Nanobody variants against ribosomal protein bL27

The target is large ribosomal subunit protein bL27 from Campylobacter concisus.

Target sequence: MAHKKGQGSTQNNRDSIGRRLGVKKFGGEFVRAGNIIIRQRGTATHAGNNVGLGKDHTIFALVDGFVKFERLDKNRKKVSVYPAA

Starting nanobody, numbered sequentially along the chain: EVQLLESGGGEVQPGGSLRLSCAASGFTISTSNMSWYRQAPGKQREWVSTIARDGGTSYAESVKGRFTISRDNAKNTLYLQMSSLRAEDTAVYYCAKLLITFSPGDDSGNKYWGQGTLVTVKP

All structures here are computed, and the effects on binding are estimates that no experiment has tested.

1. Thr50→Ile is predicted to leave the binder's hold on the target far looser than that of the starting template. In CDR2, Thr50 rests against target Leu62 and hydrogen-bonds to its backbone. Isoleucine is similarly branched but has no hydroxyl, so it cannot make that bond. This may explain the loss, although the variant has no reliable pose to inspect. The template is unchanged.

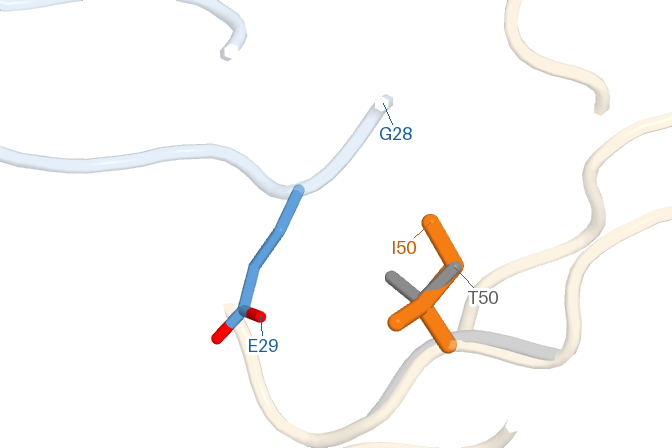
Thr50→Ile, with the old binder laid onto the new pose, shows the old side chain in gray, the new in orange, and target Gly28 and Glu29 in blue. Throughout, dashed lines are the polar contacts of just the one model drawn; the description keeps to bonds found in a majority of the models.

2. Ser58→Ala + Asp107→Val probably makes a much worse binder, according to the prediction. In the template, Ser58 of CDR2 hydrogen-bonds to target Asn50, while Asp107 of CDR3 only grazes target Arg32. Both substitutions remove polar groups, but the new complex cannot be placed with confidence, and neither can be blamed alone. Both are dropped.

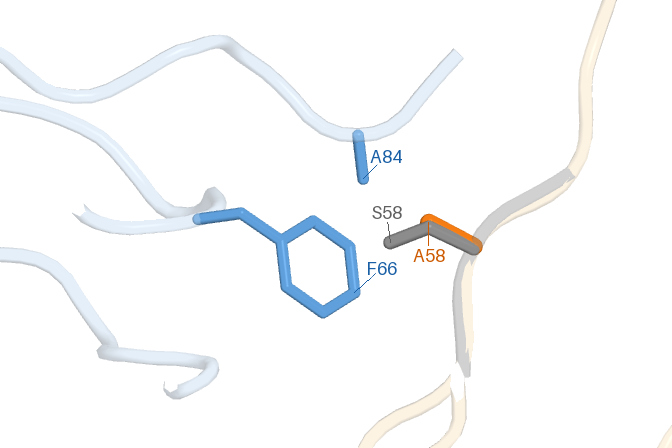
Ser58→Ala, with the old binder overlaid on the new pose and target Phe66 and Ala84 drawn.

3. As I read the prediction, Asn33→Tyr is a gain for binding. Asparagine at this CDR1 position touches target Leu62, whereas tyrosine also reaches Phe60 on a target strand. An aromatic ring plausibly covers this hydrophobic patch better than a small amide does. The pose shifts too, bringing binder Pro104 against target Arg20. This design becomes the template.

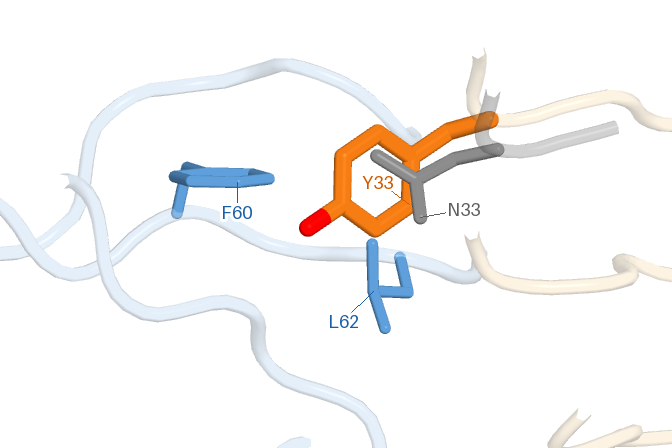
Asn33→Tyr beside target Phe60 and Leu62.

4. The bottom line on Phe102→Asp + Ser108→Asp, both in CDR3, is improved predicted binding. Binder Phe102 lies against target Gly54, Asp56, Thr58 and Phe60; the aspartate instead meets target Ile36 and forms a salt bridge with Arg39. Binder position 108 gives up its backbone hydrogen bond to target Asn35 and finds no lasting partner. As the pose shifts, binder Pro104 leaves target Arg20, binder Ile100 reaches target Ile36, and binder Thr101 pairs backbone to backbone with target Gly34 and Ile36. Complementary charge and backbone pairing may account for the gain, though neither substitution is tested alone. Both enter the template.

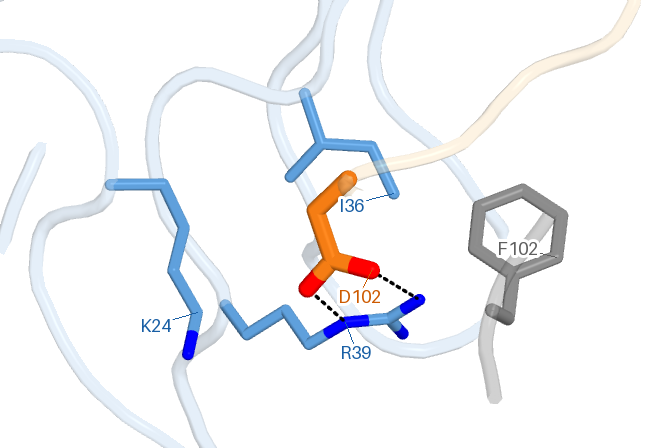
Phe102→Asp with target Lys24, Ile36 and Arg39, the old binder laid onto the new pose.

5. Ser58→Leu registers as a predicted improvement on the template. The binder trades its hydrogen bond to target Asn50 for packing against target Leu62 and Val63, while framework Trp47 loses touch with target Pro83. Burying nonpolar surface seems to be worth more here than the polar contact, so losing that bond is unlikely to explain design 2 by itself. This design is the new template.

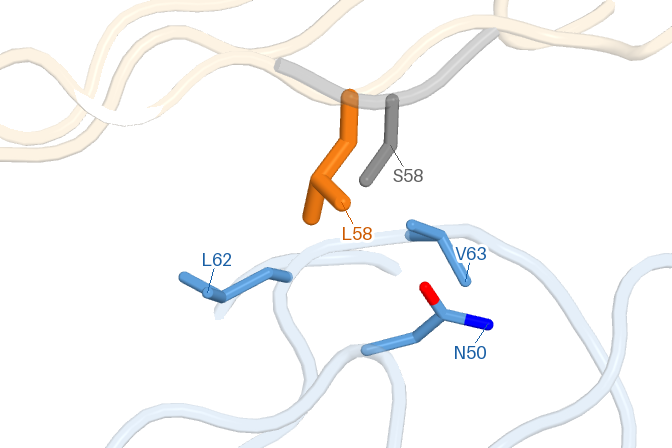
Ser58→Leu with target Asn50, Leu62 and Val63.

6. Leu58→Phe + Asp108→Glu leaves the modelled hold on the target about as it was. The ring keeps leucine's partners and adds target Asn50, while the glutamate forms a salt bridge with target Lys25 and a backbone hydrogen bond to Asn35. In the shifted pose, however, binder Thr101 loses its bond to target Gly34, and binder Asp102 approaches the like-charged target Asp56. Gains and losses may cancel, and design 5 remains the template.

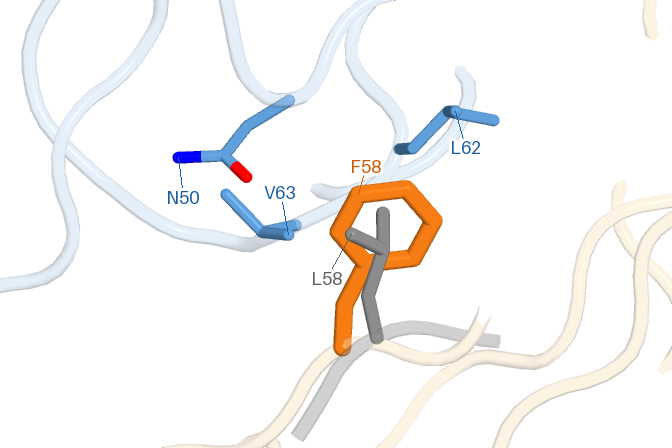
Leu58→Phe with target Asn50, Leu62 and Val63.

7. Ser35→Ile + Ser103→Tyr is expected to give a far worse binder. Position 35 in CDR1 only brushes target Ala33 with either side chain, and position 103 in CDR3, previously without a stable contact, gains a backbone hydrogen bond to target Arg39. The likelier trouble lies elsewhere: the binder moves, its framework Tyr37 leaves target Asp64, and its Thr50 no longer rests on target Leu62. Neither substitution is kept.

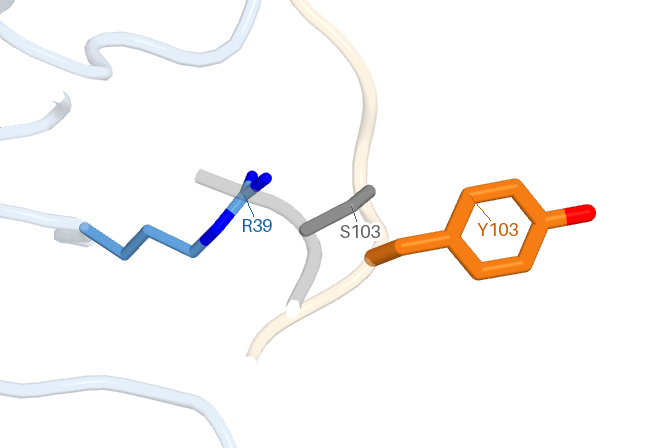
Ser103→Tyr and target Arg39, with the old binder superimposed on the new pose.

8. I read Tyr33→Phe + Thr101→Asp as a loss for predicted binding. Phenylalanine still covers target Phe60 and Leu62. Binder position 101 exchanges its backbone pairing with target Gly34 and Ile36 for a salt bridge to Arg39, and in the altered pose binder Ile100 and Asp102 both come off target Ile36. The new charge pair may not repay that disruption, although the missing tyrosine hydroxyl could also matter. The template stands.

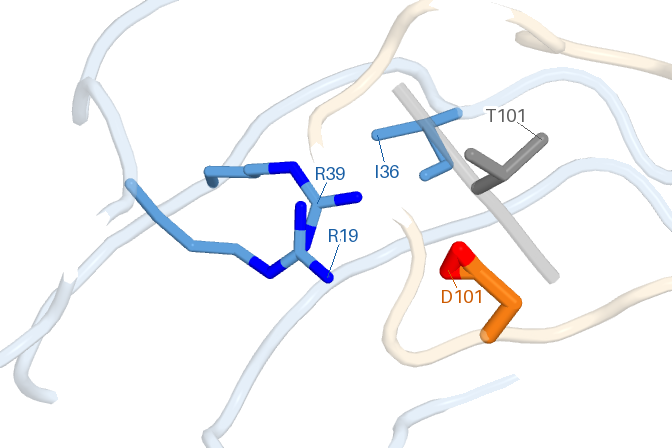
Thr101→Asp with target Arg19, Ile36 and Arg39, the old binder laid onto the new pose.

9. Thr101→Asp + Asp102→Phe comes down to much poorer computed binding. In the template, binder Thr101 pairs with the target backbone, and Asp102 lies against target Lys24 and Ile36, with salt bridges to Lys24 and Arg39. With the acid moved one place earlier, neither position keeps a steady contact, and binder Asp107 also loses its salt bridge to target Arg32. Net charge is unchanged, which suggests that its placement matters. The pair is discarded.

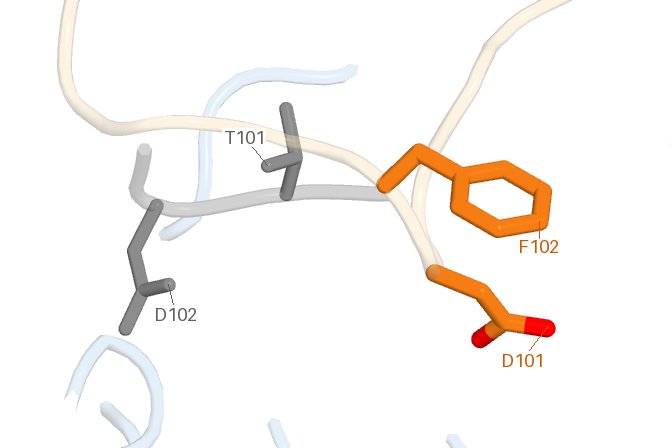
Thr101→Asp + Asp102→Phe, with the old binder overlaid on the new pose and no target residue near enough to draw.

10. Tyr33→Trp marks a large predicted regression from the template. Tryptophan still contacts target Phe60 and Leu62, but binder Thr101 loses its backbone bonds to target Gly34 and Ile36, and binder Asp102 stops packing against target Lys24. The bulkier ring may fit only at the expense of CDR3, and new framework contacts with target Arg32, Ala33 and Pro83 apparently do not compensate. Tyrosine stays.

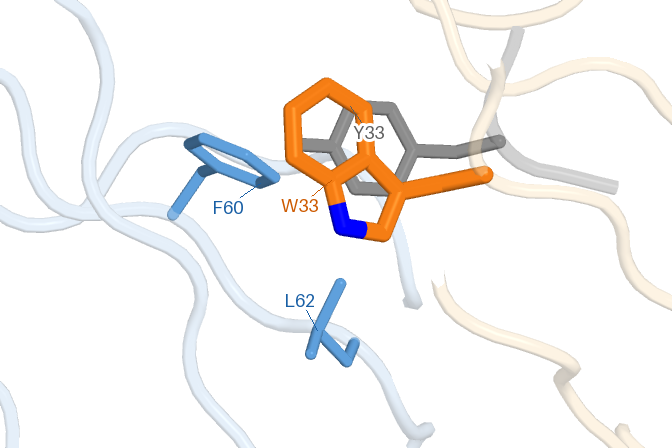
Tyr33→Trp beside target Phe60 and Leu62.

11. Leu99→Tyr + Thr101→Phe leaves the predicted grip far looser than the template's. Binder position 99 remains at the fringe of the interface, while Phe101 preserves the backbone pairing and adds packing against target Gly34 and Asn35. Yet the pose changes, taking framework Tyr37 and Trp47 off target Asp64 and putting binder Arg45 near the similarly positive target Arg32. These distant costs probably outweigh the local gain, and the template is retained.

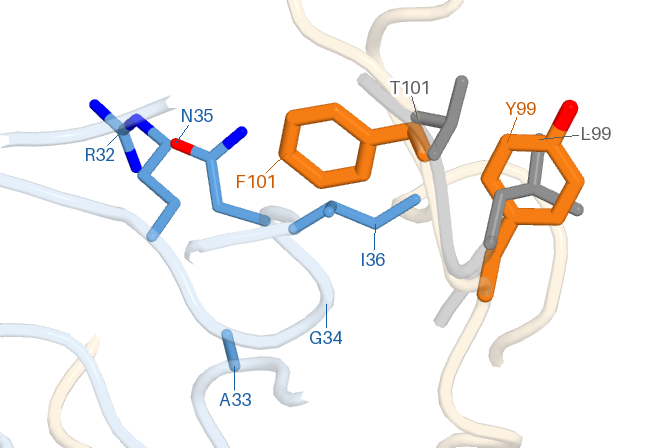
Leu99→Tyr + Thr101→Phe along the target stretch from Arg32 to Ile36.

12. Leu98→Met + Ile100→Val is, on the modelling, probably a much weaker binder. Methionine adds target Leu62 to leucine's contacts with Ala33 and Gly34, whereas the shorter valine keeps target Ile36 and Phe60 but loses Gly34. The binder shifts, its Thr101 backbone pairing disappears, and its Asp102 nears the negative target Asp56. Both substitutions preserve hydrophobic character, so shape seems important in this part of CDR3. Neither is carried forward.

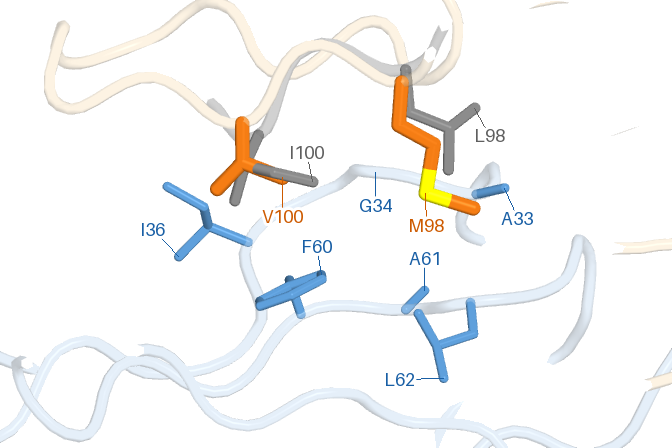
Leu98→Met + Ile100→Val among target Ala33, Gly34, Ile36, Phe60, Ala61 and Leu62.

13. The way I see the prediction, Tyr33→Met is a large loss for binding. Methionine reaches target Phe60 and Leu62 just as tyrosine does, so its direct partners do not explain the result. Elsewhere, binder Leu98 and Ile100 lose target Gly34, and binder Asp102 no longer packs against target Lys24. A flexible chain may support the neighbouring CDR3 less well than tyrosine's ring. The template keeps Tyr33.

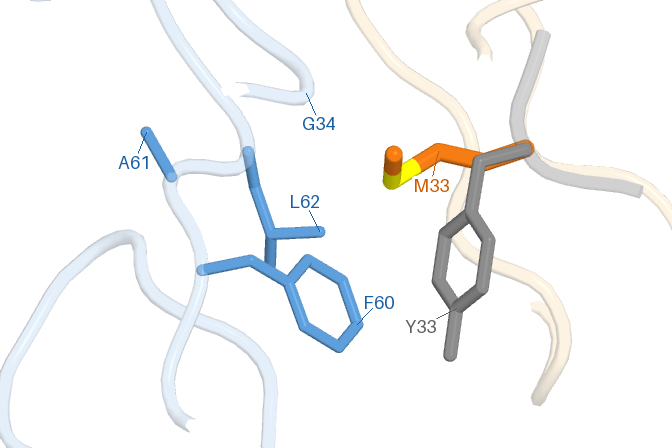
Tyr33→Met with target Gly34, Phe60, Ala61 and Leu62.

14. The upshot of Thr101→Gly + Gly109→Ser is far poorer predicted binding. Binder Gly101 retains the backbone bonds to target Gly34 and Ile36, and position 109 has no persistent contact before or after. Packing nevertheless thins, as binder Leu98, Ile100 and Asp102 lose it with target Gly34, Ile36 and Lys24, respectively. Adding a glycine at one site and removing one at another may alter the flexibility or shape of CDR3. The template is unchanged.

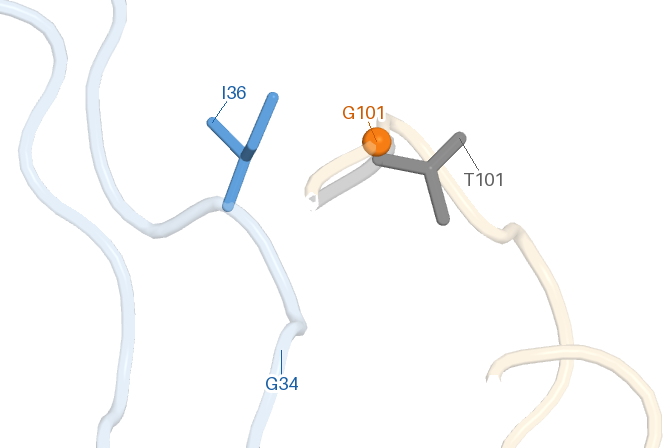
Thr101→Gly with target Gly34 and Ile36.

The best of the series is design 5, which carries Asn33→Tyr + Ser58→Leu + Phe102→Asp + Ser108→Asp and is predicted to bind far better than the starting nanobody.

Its sequence: EVQLLESGGGEVQPGGSLRLSCAASGFTISTSYMSWYRQAPGKQREWVSTIARDGGTLYAESVKGRFTISRDNAKNTLYLQMSSLRAEDTAVYYCAKLLITDSPGDDDGNKYWGQGTLVTVKP

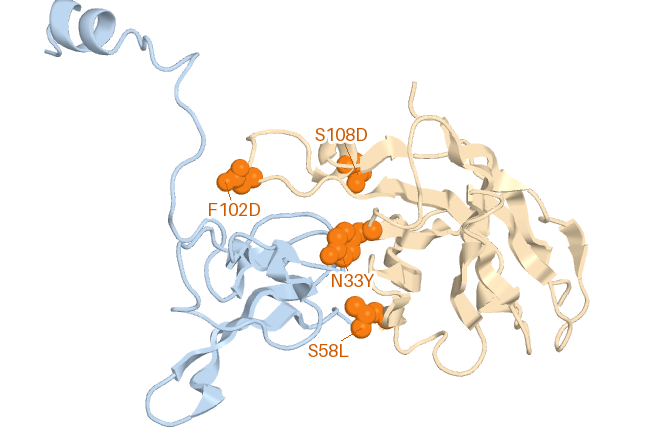
The whole final complex, with the target in pale blue, the binder in pale orange, and side chains that differ from the start as orange spheres.

The predictions favor a binder that covers the target's hydrophobic Phe60, Leu62 and Val63. Tyrosine is the preferred residue tried at binder position 33, and leucine suits position 58, where phenylalanine may also be tolerated. Around this patch, the favored design keeps polar anchors: binder Thr50 bonds to the backbone of target Leu62, and binder Tyr37 to target Asp64, with framework Trp47 packed alongside.

In CDR3, the predictions favor aliphatic Leu98 and Ile100 against the target loop from Ala33 to Ile36, with binder Thr101 pairing along its backbone and binder Lys111 bonding to target Ala33. Acidic side chains suit the nearby positive charges, with binder Asp102 facing target Lys24 and Arg39, and binder Asp107 facing target Arg32.

They disfavor isoleucine at binder position 50, tryptophan or methionine at 33, and the tested combinations that replace Thr101 or reshape positions 98 and 100. A new local contact is not expected to help if it unseats CDR3 or draws the framework away from target Asp64.